# Side-chain changes in a nanobody against a DUF1934 protein

The target is a DUF1934 domain-containing protein from an Oscillospiraceae bacterium: MSKKEAVISIKGTQFVDEQSDATELSVVGTLKKTDKGFVIEYDDYESVTGGKTVIALGDGALLMTRYGDITTEMYFKEGERSNSEYSTPYGNMTVGIYTVQLAYAEGENAVTVLLEYNIDFNSGFAARNILEISVNIKN

The starting binder is a 113-residue nanobody (VHH): DVQLQASGGGSVQAGGSLRLSCVASQNILGFFPMGWYRQVPGSQRERVALINPFFITYAGSVEGRFTISRDNAKNSIYLQMNNLKPEDSAVYYCRAENKGSYWGQGTQVTVSS

Predicted complex (target, then binder):
């Protein structure tokens, strides 16, 4: 199945230190349908790294990979906690993710995703995130 | 034991731009949450922007005008402040979260009408 050019709209709501902030991104990227789901790719031009983001959705799970100065992977499956460890010159950073909700809907030329998760770092940082992703094929 | 050195403040007229820099004394590359906060006398510090490897967020009052960035090779974060308003006048602090919160010295930003 070939990649199709798409408009990708992402609304993010982040709750940190009792302050909620909202962000919006709208970019042209690609949507590829796979046997088990979808792959969404786009460049995140709001990042100084200029990195590519790849979102793979299938089998009730979502894997988000962000390529920048540091490659990160976040795995989401509703009701599950996952932990990742990242080595740095100053020690390991452990990142935990708990997926509160993962839901998606597929149309002929569109995909919508709702993702809510908690993220925590062994540094003591914690946040709650809600992502609303809308992908619309051009043409 | 991270030391943070903030700089780049100054005086500017409304509508102008400034770029703040914060250099960390140790390589705390990419993985550790960092951010910019601001404070006017008599008020609590408020978060202006936050960056970590997974997301960036902004306070609503600055979204679209301010951009946080990170340069891991220079152990630095930046705050590009465009279209400045008098309400943006404050002391700006950088923060790093690395098994505790570390704060830089403030840098004064003054925006005149």
């Amino acid at each position: 199945m070939s990649k199709k050019e798409a408009v990708i709209s992402i609304k993010g709501t982040q709750f940190v230190d009792e302050q909620s902030d909202a962000t919006e991104l709208s970019v042209v990227g690609t949507l590829k349908k796979t046997d088990k789901g979808f792959v969404i790719e786009y460049d995140d031009y709001e990042s100084v790294t200029g990195g590519k983001t790849v979102i793979a959705l299938g089998d009730g799970a979502l894997l988000m990979t962000r390529y920048g100065d540091i490659t990160t992977e976040m795995y989401f499956k509703e009701g599950e906690r996952s932990n990742s460890e990242y080595s740095t010159p100053y020690g390991n950073m452990t990142v935990g993710i708990y997926t509160v909700q993962l839901a998606y809907a597929e149309g002929e030329n569109a995909v919508t995703v709702l993702l809510e998760y908690n993220i925590d770092f062994n540094s003591g940082f914690a946040a709650r995130n809600i992502l609303e992703i809308s992908v619309n094929i051009k043409n | 034991d991270v030391q943070l050195q903030a700089s780049g403040g100054g005086s500017v007229q409304a509508g102008g731009s400034l770029r703040l820099s914060c250099v960390a004394s140790q390589n705390i590359l990419g993985f550790f949450p960092m951010g910019w906060y601001r404070q006017v006398p008599g008020s609590q510090r408020e978060r202006v922007a936050l960056i970590n490897p997974f997301f960036i967020t902004y306070a609503g009052s600055v979204e679209g005008r301010f951009t946080i960035s990170r340069d891991n090779a220079k152990n630095s974060i930046y705050l590009q402040m465009n279209n400045l308003k008098p309400e943006d006048s404050a002391v700006y602090y950088c923060r790093a979260e690395n098994k505790g919160s570390y704060w830089g010295q403030g840098t004064q930003v003054t925006v005149s009408s």

The site lies on the target's strands and adjoining loops. Target Met74, Tyr86, Val95, Ile119 and Phe121 form a largely hydrophobic patch facing the binder's CDR2 loop. CDR1 meets target Tyr90 and Met93, while CDR3 lies near target Asp17 and Ser123. Target Gln14, Gln19 and Asp21 provide a polar flank.

All structures here are computed, and every binding outcome is a prediction drawn from them rather than a measurement. Numbering is sequential along each chain and follows no antibody scheme. Each candidate is built from, and compared with, the best design so far, called the reference.

## 1. p.Lys99Glu

By the model's reckoning, p.Lys99Glu binds about as well as the reference. In CDR3, Lys99 only grazes target Ser123, whereas Glu99 forms a hydrogen bond with it, backbone to backbone. That bond makes no direct use of the reversed charge, and losses elsewhere, including the hydrogen bond from binder Thr57 to target Asp21, may offset it. The change is not kept.

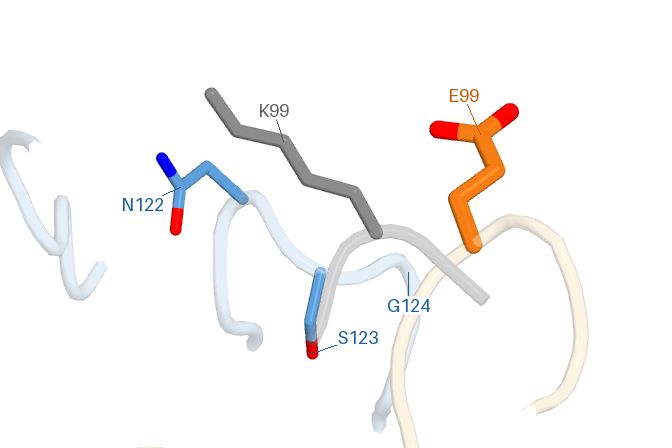
The p.Lys99Glu change beside target Asn122, Ser123 and Gly124, with the old side chain gray, the new one orange and target residues blue. The close-ups each come from a single predicted structure, whose polar contacts are dashed; only those that persist from model to model count as bonds in the text.

## 2. p.Leu29Val and p.Tyr58Phe

With p.Leu29Val and p.Tyr58Phe, the complex is predicted to stay about as strong as before. Shortening CDR1 residue 29 removes a faint contact with target Pro89. CDR2 residue 58 skims target Asp21 and Thr23 with or without its hydroxyl. Both side chains seem peripheral, and the reference stands.

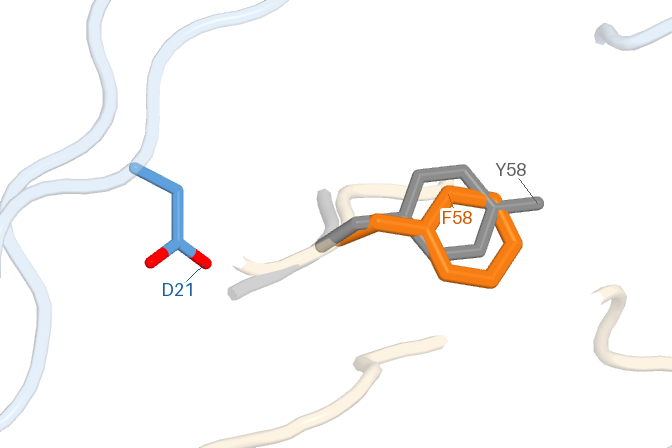
The p.Tyr58Phe change beside target Asp21.

## 3. p.Phe32Tyr

With the reference as the baseline, p.Phe32Tyr raises predicted affinity. In CDR1, Phe32 hardly reaches target Met93. Tyr32 packs against target Met93, Asn122 and Ser123, and hydrogen-bonds to Asn122 and the backbone of Asn92.

Tyrosine probably suits this spot because it offers a ring to the methionine and a hydroxyl to the polar groups nearby. This candidate becomes the reference.

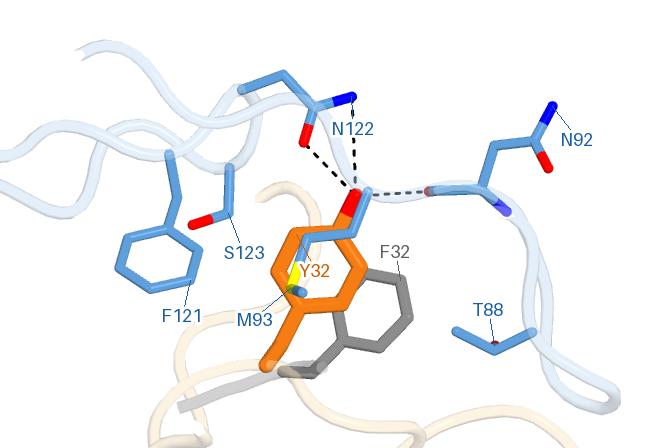
The p.Phe32Tyr change among target Asn92, Met93, Asn122 and Ser123.

## 4. p.Asn27His

Compared with the reference, p.Asn27His is predicted to bind worse. CDR1 Asn27 has no consistent target contact in this comparison, and His27 lays its ring against target Tyr90. However, binder Tyr32 loses its hydrogen bond to target Asn122 and its packing with Ser123, while binder Ile56 leaves target Ser47. These losses may outweigh the new contact, and the change is dropped.

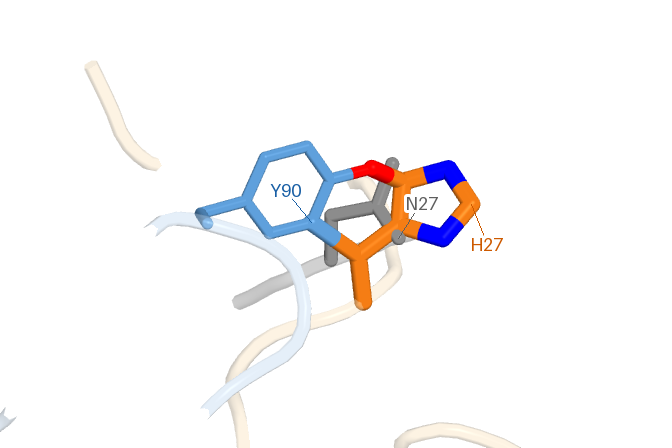
The p.Asn27His change beside target Tyr90.

## 5. p.Asn52Ser

The model rates p.Asn52Ser a stronger binder than the reference. In CDR2, Asn52 rests against target Phe121, while the smaller Ser52 merely brushes target Val48. Its neighbors gain: binder Phe54 reaches target Met93, and binder Phe55 reaches target Phe121.

Removing the amide plausibly lets these rings settle onto the hydrophobic surface, which may repay the lost salt bridge between binder Arg95 and target Asp17. Ser52 joins the reference.

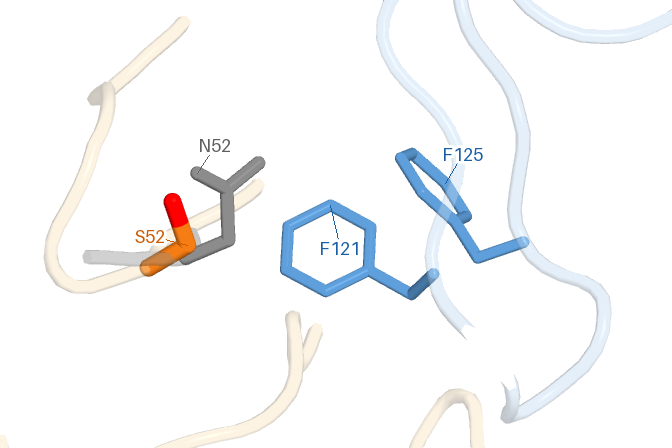
The p.Asn52Ser change near target Phe121 and Phe125.

## 6. p.Phe54Gly

Owing to p.Phe54Gly, the modelled complex weakens greatly. CDR2 Phe54 nestles among target Thr72, Met74, Tyr86, Met93, Val95, Ile119 and Phe121, and its backbone hydrogen-bonds to target Arg66. Gly54 retains only a glancing contact with that arginine, and the binder shifts position.

Glycine has no side chain to fill this pocket, so lost hydrophobic packing is the likely cause. Phe54 stays.

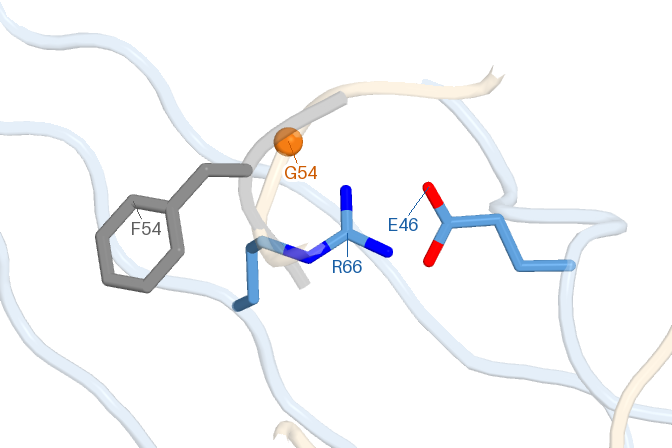
The p.Phe54Gly change near target Glu46 and Arg66, with the old binder laid onto the new pose.

## 7. p.Asn27His, p.Asn98Tyr and p.Lys99Glu

Relative to the reference, p.Asn27His, p.Asn98Tyr and p.Lys99Glu together raise computed affinity. Binder residue 27 hydrogen-bonds through its backbone to target Tyr90 both before and after, and CDR3 residues 98 and 99 still only graze target Ser123. The contacts do not explain the gain.

On earlier references, His27 alone was unfavorable and Glu99 alone neutral, but the background has since changed, so Tyr98 cannot simply take the credit. All three are carried forward.

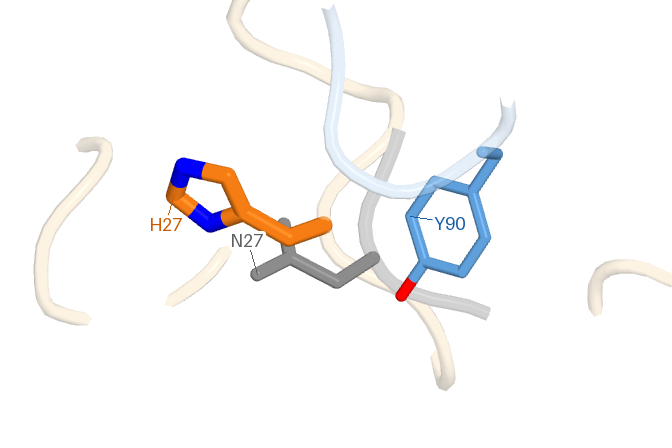
The p.Asn27His change next to target Tyr90.

## 8. p.Gly30Ile and p.Ser101Gly

Set against the reference, the candidate with p.Gly30Ile and p.Ser101Gly is predicted to bind better. In CDR1, Gly30 lightly touches target Ile70, while Ile30 has no lasting target contact. CDR3 residue 101 has none in either form.

The neighboring binder Gly100 gains a hydrogen bond between its backbone and that of target Ser123. A flexible Gly101 might permit this, although neither change is tested alone. Both enter the reference.

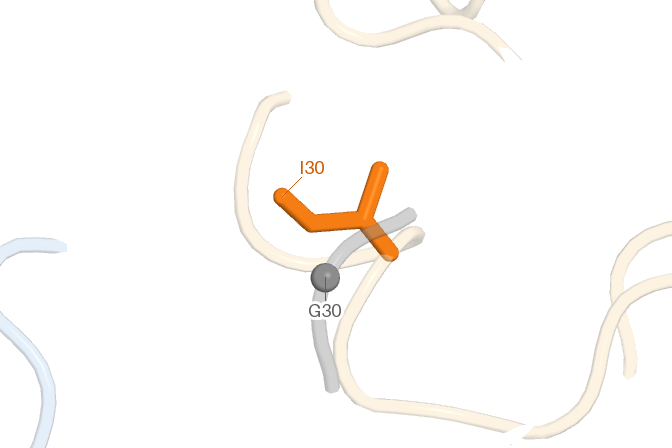
The p.Gly30Ile change, with no target residue close enough to be drawn.

## 9. p.Phe54His

By the model's estimate, p.Phe54His is a far weaker binder than the reference. Binder Phe54 fills the pocket around target Met74, Val95 and Ile119, but the variant cannot be placed reliably, so its contacts are unknown. Histidine is aromatic yet smaller and more polar, which suggests that the pocket needs nonpolar bulk and that a ring alone is insufficient. The change is discarded.

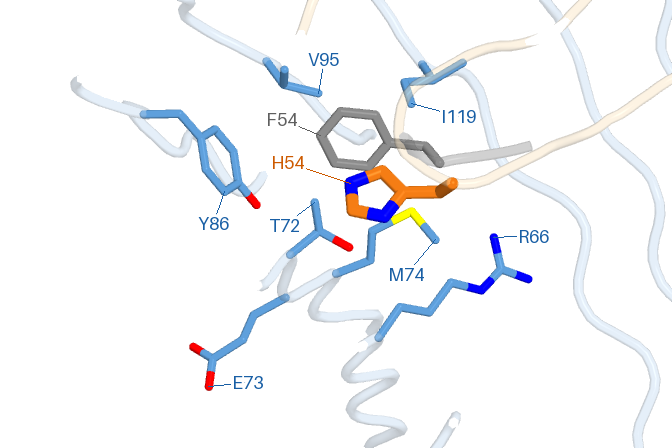
The p.Phe54His variant laid onto the earlier design's pose, near target Met74, Tyr86, Val95 and Ile119.

## 10. p.Ile51Leu

After p.Ile51Leu, the predicted strength of the complex is about the same. CDR2 Ile51 makes no regular contact with the target, whereas Leu51 leans on target Val48. The change preserves size and hydrophobicity, and the added contact apparently matters little. The reference keeps Ile51.

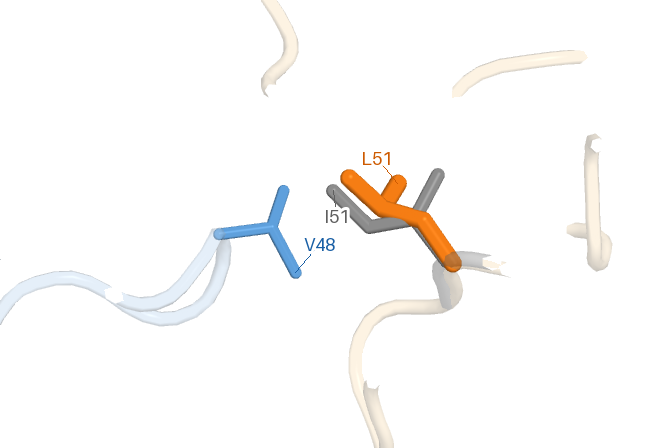
The p.Ile51Leu change beside target Val48.

## 11. p.Tyr32Phe, p.Ser52Asn and p.Tyr98Asn

Against the reference baseline, p.Tyr32Phe, p.Ser52Asn and p.Tyr98Asn sharply lower predicted affinity. All restore starting residues. Without its hydroxyl, binder residue 32 loses the hydrogen bond to target Asn122, along with packing against Met93 and Phe121. Binder Asn52 returns to target Phe121, and binder Phe54 loses target Met93. Binder residue 98 remains marginal.

This agrees with candidates 3 and 5, though the loss cannot be divided among the changes. None is kept.

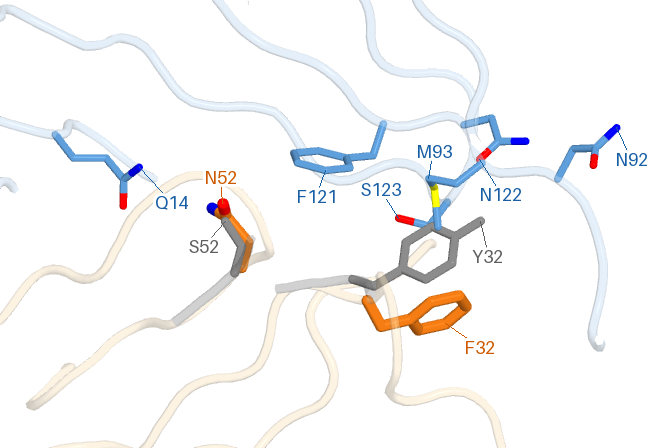
The p.Tyr32Phe and p.Ser52Asn changes near target Met93, Phe121, Asn122 and Ser123.

## 12. p.His27Trp, p.Pro53Thr and p.Tyr98Thr

The candidate with p.His27Trp, p.Pro53Thr and p.Tyr98Thr is weighed against the reference, and its computed binding is far worse. In the reference, binder His27 rests on target Tyr90, binder Pro53 rests on target Ile70, and binder Tyr98 skims target Ser123.

The variant yields no trustworthy pose, so contacts cannot explain the result. Tryptophan's bulk or the loss of proline's rigidity in CDR2 could contribute. The reference is unchanged.

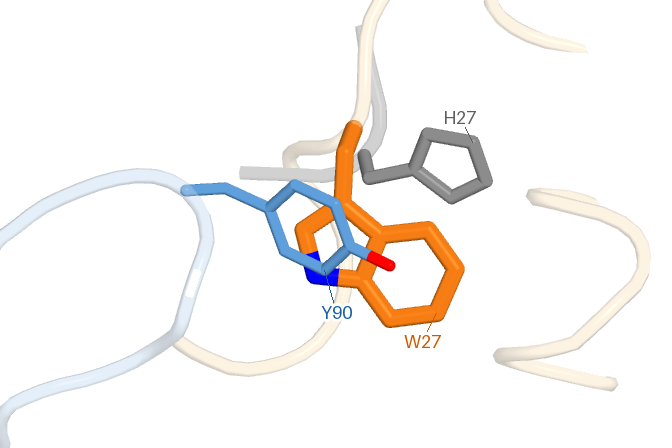
The p.His27Trp change near target Tyr90, with the variant laid onto the earlier design's pose.

## 13. p.Tyr32Ile, p.Ile51Thr and p.Phe55Tyr

In the model, p.Tyr32Ile, p.Ile51Thr and p.Phe55Tyr make a much weaker binder than the reference. Lacking both ring and hydroxyl, binder Ile32 gives up target Met93, Phe121 and Asn122. Binder Thr51 gains only a faint contact with target Val48. Binder Tyr55 adds a hydrogen bond to target Gln14 but loses target Phe121 and Phe125.

Reduced aromatic packing is a plausible cause, as is the loss of backbone hydrogen bonds from CDR2 to target Ala22 and Thr23. No single change can be blamed, and all are dropped.

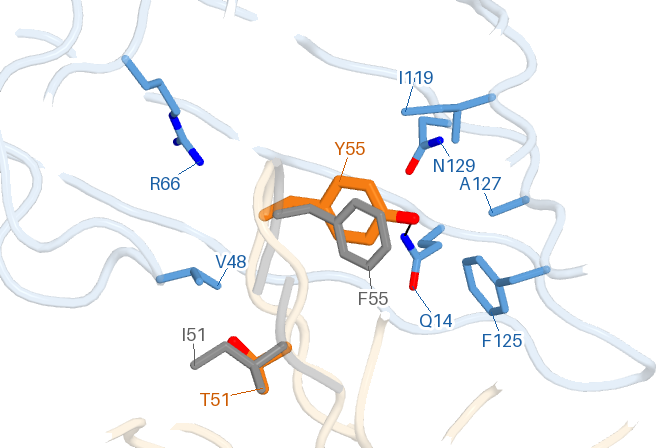
The p.Phe55Tyr and p.Ile51Thr changes near target Gln14, Val48, Ile119 and Phe125.

## 14. p.Leu50Gln and p.Phe54Asp

Owing to p.Leu50Gln and p.Phe54Asp, the complex is expected to weaken severely. In CDR2, Gln50 keeps leucine's contact with target Phe125. Binder Asp54 gains hydrogen bonds to target Tyr117 and Asn129, but its packing shrinks to Met74 and Ile119.

Burying a carboxylate means stripping away its water, a cost the new bonds probably fail to repay, although Gln50 may also contribute. Neither change is retained.

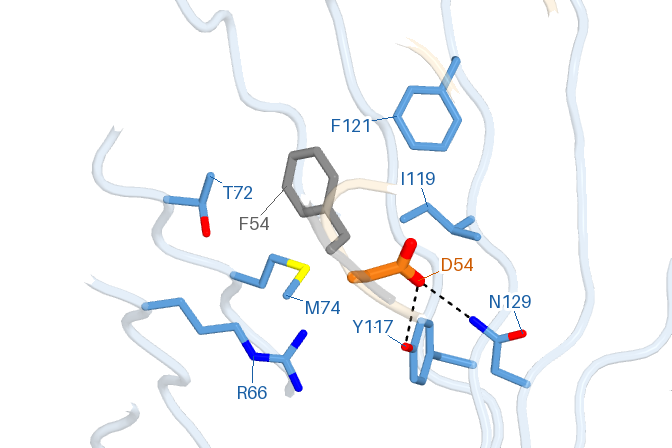
The p.Phe54Asp change among target Met74, Tyr117, Ile119 and Asn129.

## 15. p.Phe31Met, p.Phe54Pro and p.Thr57Ser

Taking the reference as the baseline, p.Phe31Met, p.Phe54Pro and p.Thr57Ser lower modelled affinity. Binder Met31 preserves the CDR1 contacts with target Ile70, Thr88 and Met93, and binder Ser57 preserves the CDR2 hydrogen bond to target Gln14.

Binder Pro54 reaches only target Met64 and Met74 and loses the backbone bond to Arg66. Proline is nonpolar but probably too small for the pocket, though its effect is not isolated. The candidate is set aside.

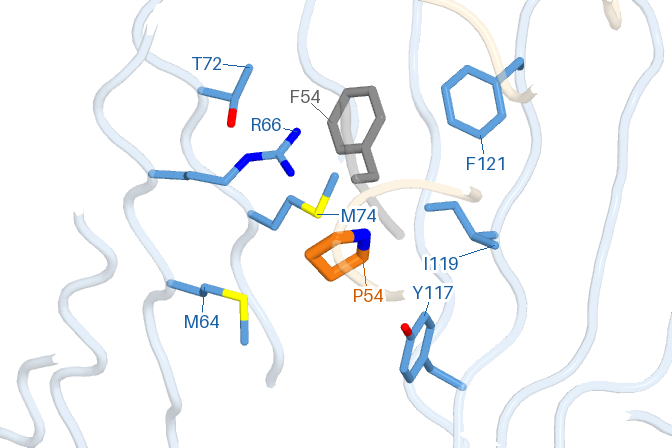
The p.Phe54Pro change near target Met64, Arg66, Met74 and Phe121.

## 16. p.Pro53Met

Judged against the reference, p.Pro53Met is predicted to bind far worse. CDR2 Pro53 sits against target Ile70, whereas the longer Met53 only brushes target Val48, Thr49, Ile70, Thr72 and Met93. Binder Phe31, Phe54 and Ile56 lose their packing with target Ile70, Met93 and Ser47, respectively. A compact, rigid proline may help seat these neighbors, and it stays.

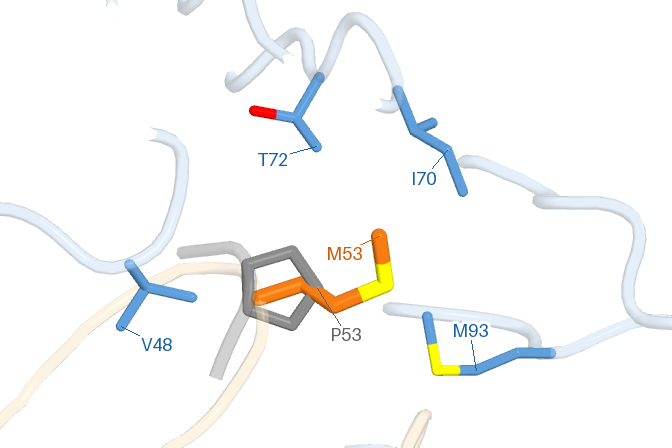
The p.Pro53Met change among target Val48, Ile70, Thr72 and Met93.

## What this target wants from a binder

Candidate 8 is the best design overall and is predicted to bind far better than the start. It carries p.Asn27His, p.Gly30Ile, p.Phe32Tyr, p.Asn52Ser, p.Asn98Tyr, p.Lys99Glu and p.Ser101Gly, and its interface is modelled with confidence.

Its sequence is: DVQLQASGGGSVQAGGSLRLSCVASQHILIFYPMGWYRQVPGSQRERVALISPFFITYAGSVEGRFTISRDNAKNSIYLQMNNLKPEDSAVYYCRAEYEGGYWGQGTQVTVSS

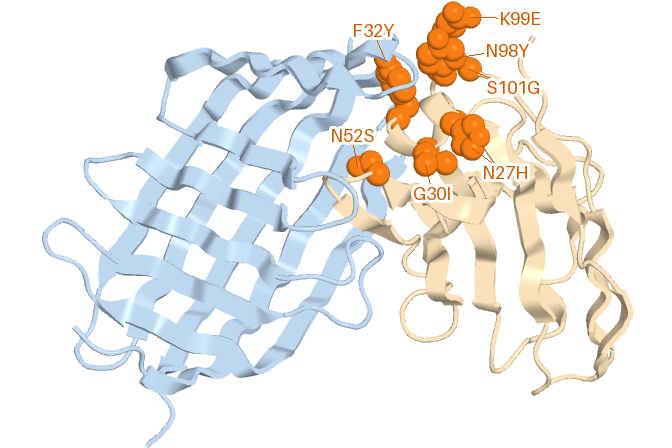
The final complex, with the target pale blue, the binder pale orange and side chains that differ from the start as orange spheres.

The predictions favor a large, nonpolar ring at binder position 54, where phenylalanine fills the pocket around target Met74, Val95 and Ile119. Beside it they favor a small Ser52 and a rigid Pro53, with Phe55 covering target Phe121 and Phe125. In CDR1 they favor Tyr32, which combines packing against target Met93 with a hydrogen bond to target Asn122.

Polar contacts border this core. CDR2 and CDR3 pair their backbones with target Ala22 and Ser123, respectively, and binder framework Arg47, never varied here, forms a salt bridge with target Asp21.

Conservative changes at binder positions 29, 51 and 58 appear tolerated. The predictions argue against small, polar or charged residues at 54, against replacing Pro53 with a long, flexible side chain, and against gaining a peripheral contact at the expense of those made by Tyr32 or Phe54.